User: How does this nanobody sit on its target, a bacterial Roadblock/LC7 domain-containing protein?
Target: MKLHPEAEAFCREKLGGLIDRCEGAYGAILSTIDGNELTAATQRELPTSRIAAMSSSLVALGETMAREARQQACKFVIVENSDGYAVTMRITPRLVLTSFAGKQANLGMLLSSSRATADVIASSVKTS
Starting nanobody: QVQLQESGGGLVQAGGSLRLSCAASGTLSRFSAMGWYRQAPGKEREFVATITRGGSTDYADSVKGRFTISRDNAKNTVYLQMNSLKPEDTAVYYCAVELFLLGEPAYWGQGTQVTVSS

Modelled complex:
């Protein structure tokens, strides 16, 4: 599963921009809902293929929990860890964005920056 | 939202050539690709060729060197030049649009028959 070359370059650039604009962010991965990595931008060594697979599972569970709790759409799945954050979100019916930041990052800024990046990518793949 | 109209199919003798055309009505996204798939009787639809708006091409191994895909972005039209045709190329050829993933068509044409006689 691969993006067309021009789409891959665009998405990788936008992921890099997320990392650059969000202090403390060190990784961002674009993947399919089926867990296939499409592209990534990283400043640390990350097992991006395995994370893409885990992100698919996180989104599925988050969406199921939201439905069971009658909370409608799942916006984010947030994993707060001792040394940082992971945020996973579905950005289109087919695409998932996962971002990572260190413990010094502002979680609110990570969430808003991730959503902004997701929206730009989602709009680029639609027909008009 | 996007409609595709194929033309150029027909009957040709082995070793001959045909040129297929497909015009898209509507607006395609900047990263979309247009291309061709084919389906022979009793077989599954298979990839033939794609071309992106930027001109990047991809071909099935079975047609490399014989088929050439091109596009006219001003006309939103894609062309498939099919040379050195073989009876095995006999199929219904479908124009397709892929939005952003390789091998994942979102829109299809109605198809045009290509028949290669021996």
């Amino acid at each position: 599963m691969k993006l067309h070359p021009e789409a891959e370059a665009f998405c990788r650039e936008k992921l890099g921009g997320l990392i650059d604009r969000c202090e403390g962010a060190y990784g961002a991965i674009l993947s399919t809902i089926d867990g296939n990595e499409l592209t990534a931008a990283t400043q640390r060594e990350l097992p991006t293929s395995r994370i893409a697979a885990m992100s698919s599972s996180l989104v599925a569970l988050g969406e199921t929990m939201a439905r069971e709790a009658r909370q409608q759409a799942c916006k984010f799945v947030i994993v707060e860890n001792s040394d940082g954050y992971a945020v996973t979100m579905r950005i289109t019916p087919r695409l998932v964005l996962t971002s990572f930041a260190g413990k010094q990052a502002n979680l609110g800024m990570l969430l808003s920056s991730s959503r902004a990046t997701a929206d730009v990518i989602a709009s680029s793949v639609k027909t008009s | 939202q996007v409609q595709l109209q194929e033309s150029g199919g027909g009957l040709v003798q082995a070793g001959g050539s045909l040129r297929l055309s497909c015009a898209a009505s509507g607006t395609l996204s900047r990263f979309s690709a247009m291309g061709w798939y084919r389906q022979a009787p009793g077989k599954e639809r298979e990839f033939v060729a794609t071309i992106t708006r930027g001109g990047s091409t991809d071909y099935a191994d079975s047609v490399k060197g014989r088929f050439t895909i091109s596009r006219d972005n001003a006309k939103n039209t894609v062309y498939l030049q099919m040379n050195s045709l073989k009876p095995e190329d006999t199929a219904v050829y479908y124009c397709a649009v892929e939005l952003f993933l390789l091998g994942e068509p979102a829109y299809w044409g109605q198809g045009t028959q290509v028949t290669v006689s021996s």

Model: It spans both ends of the target sequence. CDR3 runs along the target's M1 to H4 and reaches L38, R94 and L95. CDR2 hydrogen-bonds to E6 in the first helix, while CDR1 touches that helix and the C-terminal tail. Numbering is sequential along each chain, not by antibody convention. All structures and outcomes here are computed, and none is measured.

User: Trial 1 is T27S, in the binder's CDR1. What happens?

Model: Predicted affinity is essentially unchanged, so the start remains the reference, the best design so far. Threonine rests against the target's S128. Serine adds T127 and a hydrogen bond to the S128 backbone, to no evident benefit.

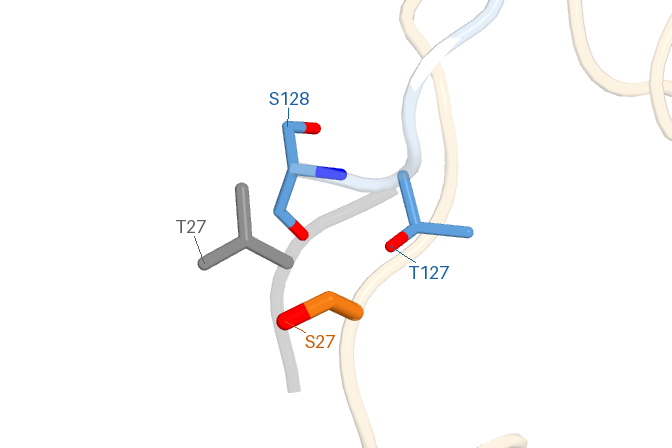
T27S beside the target's T127 and S128, with the old side chain gray, the new one orange and target residues blue. Dashes in these pictures mark polar contacts in a single prediction; the text goes by what most predictions agree on, which may be fewer bonds.

User: What about F31I+S56N, in CDR1 and CDR2?

Model: The pair scores far below the reference, and no reliable pose emerges. F31 lay against the target's E6, A7, F10 and S124, and S56 hydrogen-bonded to E6. Either replacement could be responsible.

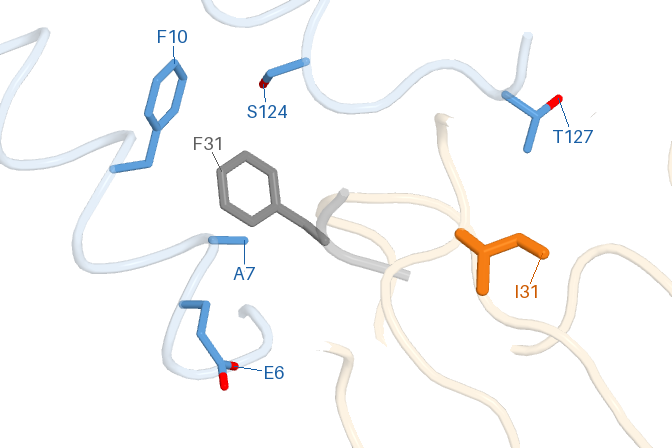
F31I laid onto the earlier pose, near the target's E6, A7, F10 and S124.

User: And E98D+L102P, both in CDR3?

Model: Predicted affinity is much lower, with the binder's placement uncertain. Shorter aspartate may miss the hydrogen bond E98 made to the target's H4. Proline lacks an amide hydrogen and could disrupt L102's backbone pairing with the target's K2. Their effects cannot be separated.

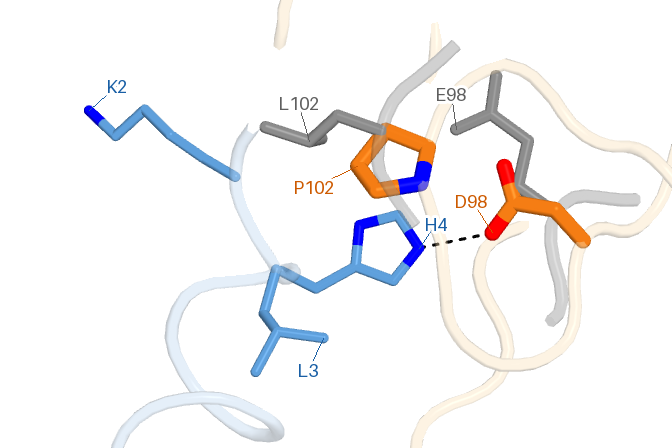
E98D+L102P near the target's K2, L3 and H4.

User: How does T52N fare in CDR2?

Model: It scores below the reference. Threonine packs against the target's H4 and E6 and hydrogen-bonds to E6, whereas asparagine only grazes E6. Polarity alone seems insufficient.

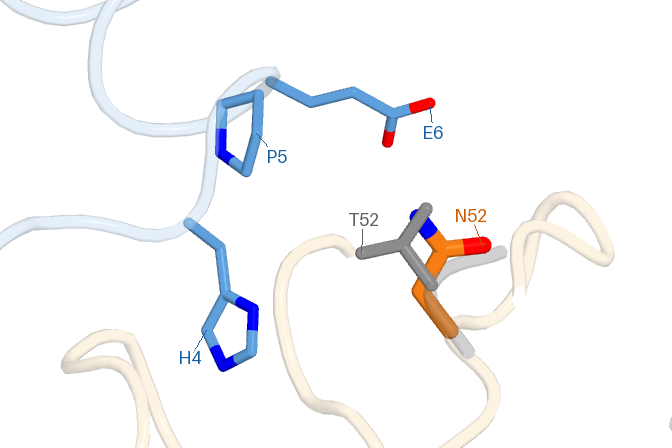
T52N beside the target's H4, P5 and E6.

User: Trial 5 is L102R.

Model: Predicted affinity is higher, and this becomes the reference. Arginine keeps leucine's backbone pairing with the target's K2 and its packing on K2 and H4, and adds L3. That wider contact may outweigh having a positive charge near K2.

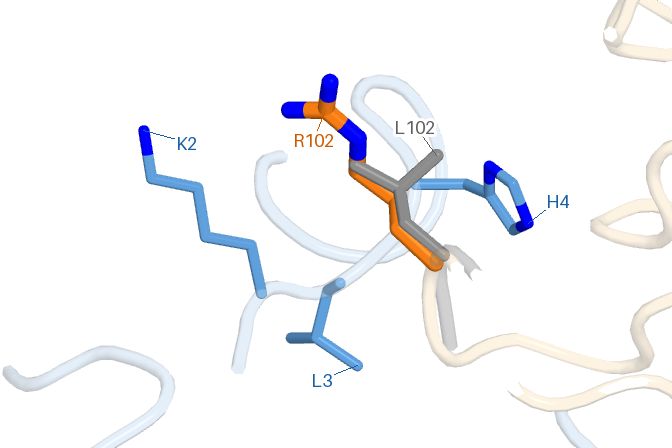
L102R alongside the target's K2, L3 and H4.

User: What does T52V do?

Model: It scores below the new reference. Valine has threonine's shape without the hydroxyl. It still touches the target's H4, but both its own position and the binder's S56 lose their hydrogen bonds to E6, suggesting that the hydroxyl anchors CDR2.

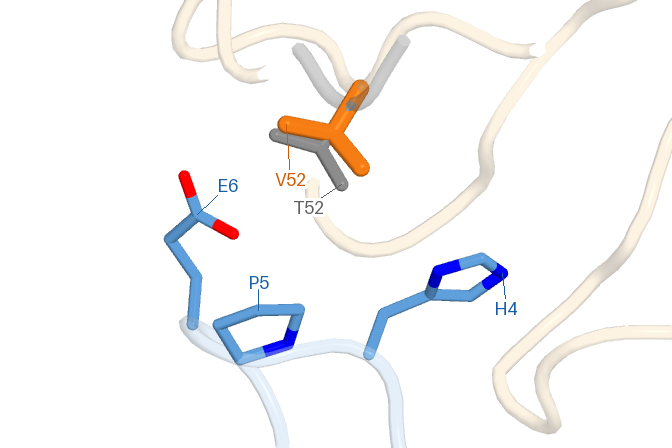
T52V next to the target's H4, P5 and E6.

User: And F100L, in CDR3?

Model: It scores about level, and F100 stays. Leucine covers the same target residues, L3, L95 and V125, and preserves the backbone bond with H4. This greasy patch apparently does not require a ring.

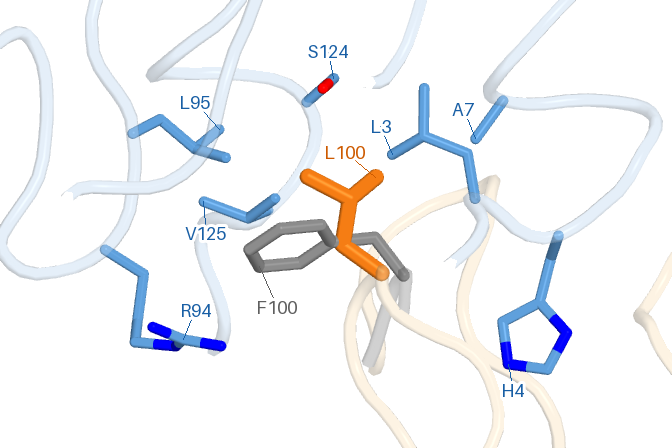
F100L among the target's L3, H4, L95 and V125.

User: Trial 8 combines L101F+R102Q.

Model: Together they score above the reference and replace it. F101 keeps leucine's contacts with the target's M1, L3 and L38, adds R94 and L95, and bonds to H4 through its backbone. Q102 retains arginine's contacts, removes the like charge near K2 and hydrogen-bonds to the L3 backbone. In CDR2, G54's backbone takes over from S56 in bonding to E6. Broader packing and less repulsion could both help, but neither replacement is isolated.

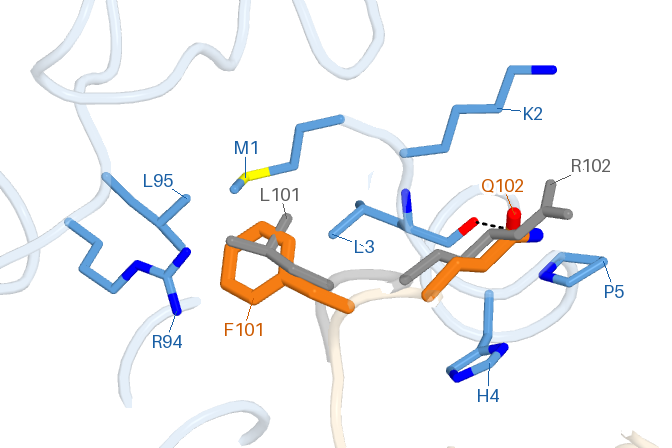
L101F+R102Q with the target's M1, K2, L3, H4, R94 and L95.

User: What follows from F100N?

Model: Much lower predicted affinity, and no dependable pose. F100 sat against the target's L3, A7 and V125. Since leucine was tolerated, the likely problem is putting a polar amide among hydrophobic side chains.

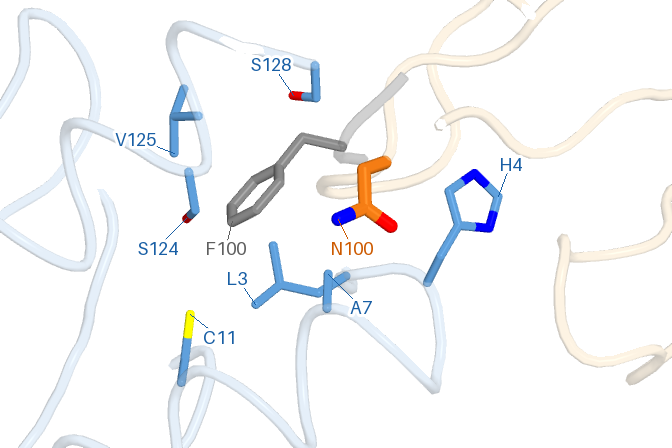
F100N laid onto the earlier pose, near the target's L3, A7 and V125.

User: How about F31N+G54H?

Model: That variant scores far below the reference. N31 keeps the target's A7 and F10 but loses E6 and S124. H54 retains the backbone bond to E6 and packs against it, while the binder's T52 loses H4 and S56 loses P5. Thinner helix coverage or a disturbed CDR2 could explain it.

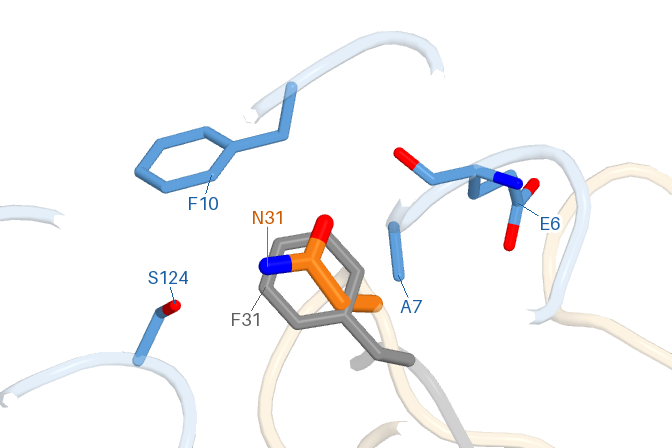
F31N near the target's E6, A7, F10 and S124.

User: Trial 11 is T52Y.

Model: Predicted affinity is far lower, and the binder has no trustworthy placement. Tyrosine is probably too large for threonine's spot against the target's H4 and E6, and carries its hydroxyl much farther out.

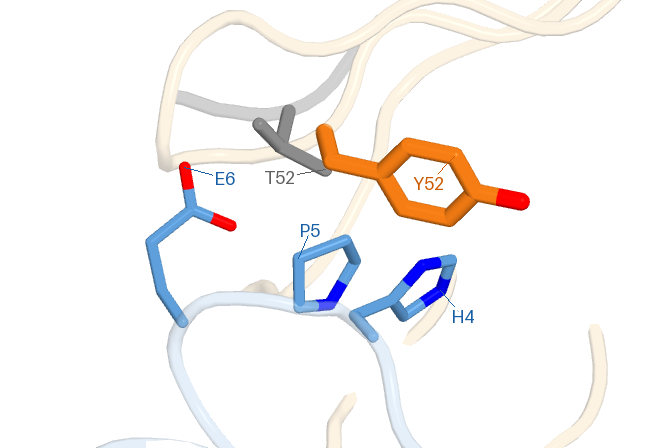
T52Y laid onto the earlier pose, by the target's H4, P5 and E6.

User: And L99K+Q102L, in CDR3?

Model: They score below the reference. L99 only brushed the target's H4, while lysine reaches S128. L102 keeps the K2 pairing but loses glutamine's packing and hydrogen bond with L3, and the binder's F101 loses L38. This fits leucine's earlier showing at 102, though lysine may contribute.

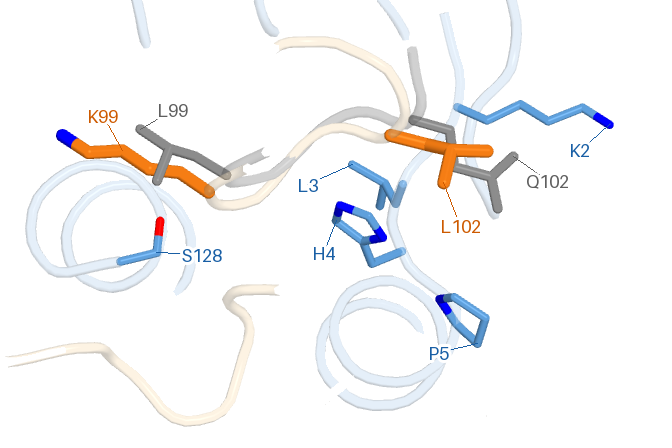
L99K+Q102L with the target's K2, L3, H4 and S128.

User: What does R30S do in CDR1?

Model: Predicted affinity is lower. Arginine lies against the target's F10, whereas serine makes no lasting contact, presumably being too short to reach the ring.

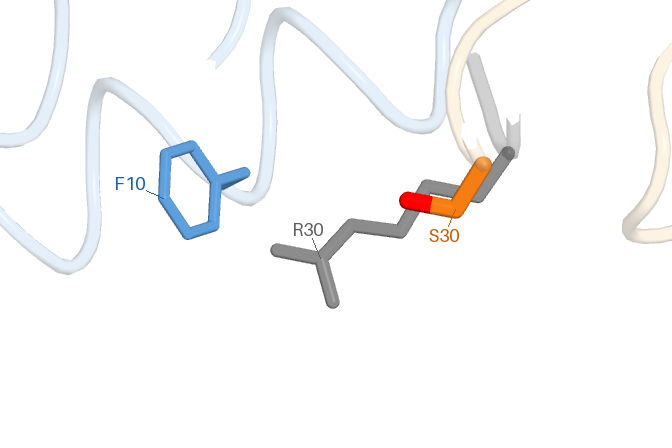
R30S near the target's F10.

User: Next door, what about S29Y?

Model: It scores far above the reference and takes its place. Serine hardly met the target's T127 and S128. Tyrosine packs along S124, V125 and K126 and hydrogen-bonds to the backbones of S124 and K126. CDR3 adjusts too: L99 gains K126 and replaces F100 in making a backbone bond to H4. The ring and hydroxyl plausibly pin the tail, whose backbone offers polar partners.

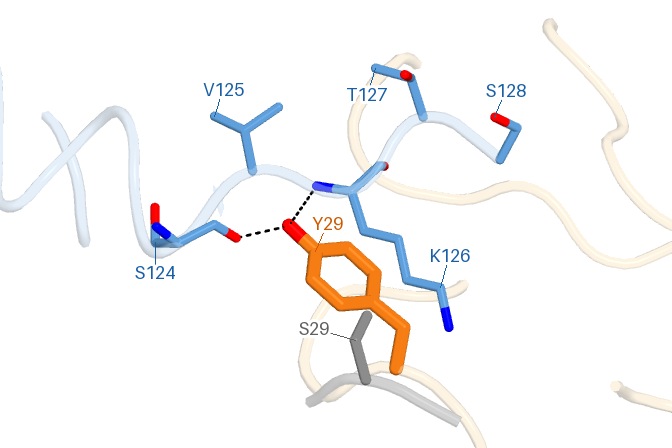
S29Y along the target's S124 to S128.

User: Trial 15 is F31P.

Model: Predicted affinity is much lower. Proline holds none of phenylalanine's contacts with the target's E6, A7 and F10. The pose shifts, and the binder's Y29 loses both hydrogen bonds to the tail. Lost packing and a constrained CDR1 backbone may both matter.

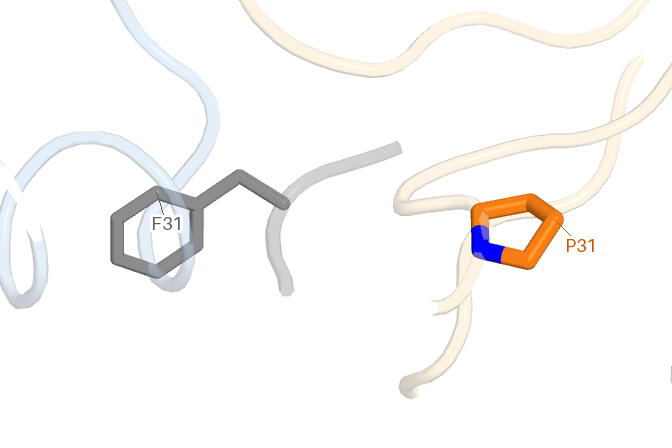
F31P with the old binder laid onto the new pose, and no target residue near enough to draw.

User: And Y29K+T52V?

Model: The combination scores far below the reference. Lysine touches the target's T127 and S128, giving up tyrosine's packing and bonds along S124 to K126. Valine loses E6 and only skims H4. T52V was unfavorable alone and tyrosine favorable, so both replacements probably contribute.

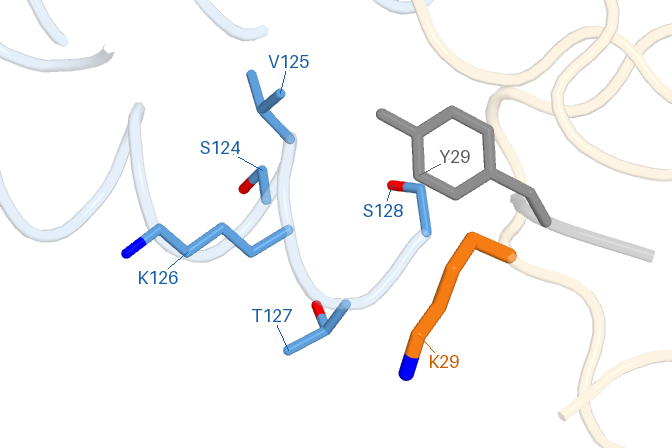
Y29K beside the target's S124 to S128.

User: Which design is best overall?

Model: The one from trial 14, carrying S29Y+L101F+L102Q. It scores far above the start, with a confidently predicted interface.
Final nanobody: QVQLQESGGGLVQAGGSLRLSCAASGTLYRFSAMGWYRQAPGKEREFVATITRGGSTDYADSVKGRFTISRDNAKNTVYLQMNSLKPEDTAVYYCAVELFFQGEPAYWGQGTQVTVSS

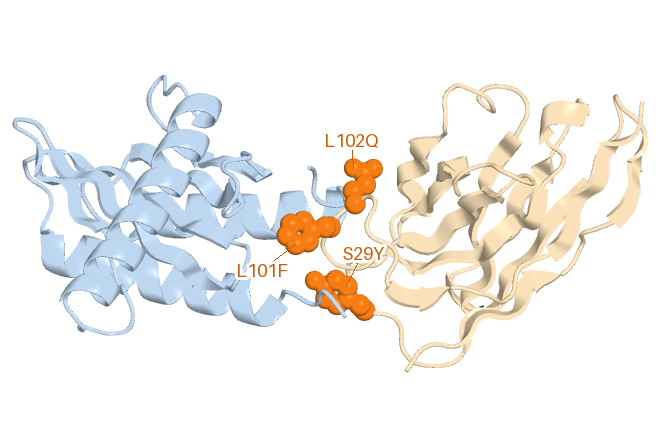
The final complex, with the target pale blue, the binder pale orange and side chains differing from the start as orange spheres.

User: What does this target want from a binder?

Model: The predictions favor tyrosine at binder position 29 to hold the target's tail, phenylalanine at 31 against the first helix, and threonine at 52, small and with a hydroxyl for E6. Arginine is preferred to serine at 30, although its F10 contact is absent from the final interface.

In CDR3, they favor a hydrophobic residue at 100, phenylalanine or leucine, facing the target's L3, L95 and V125. F101 with Q102 is the best pairing tried, combining broad packing with a long, neutral side chain whose backbone pairs with K2. The binder's E98 bonds to H4 and E104 forms a salt bridge with R94, though neither is tested alone.

The predictions argue against asparagine at 100, proline at 31, and bulk or a missing hydroxyl at 52. Proline at 102 and isoleucine or asparagine at 31 are also suspect, but appear only in paired replacements.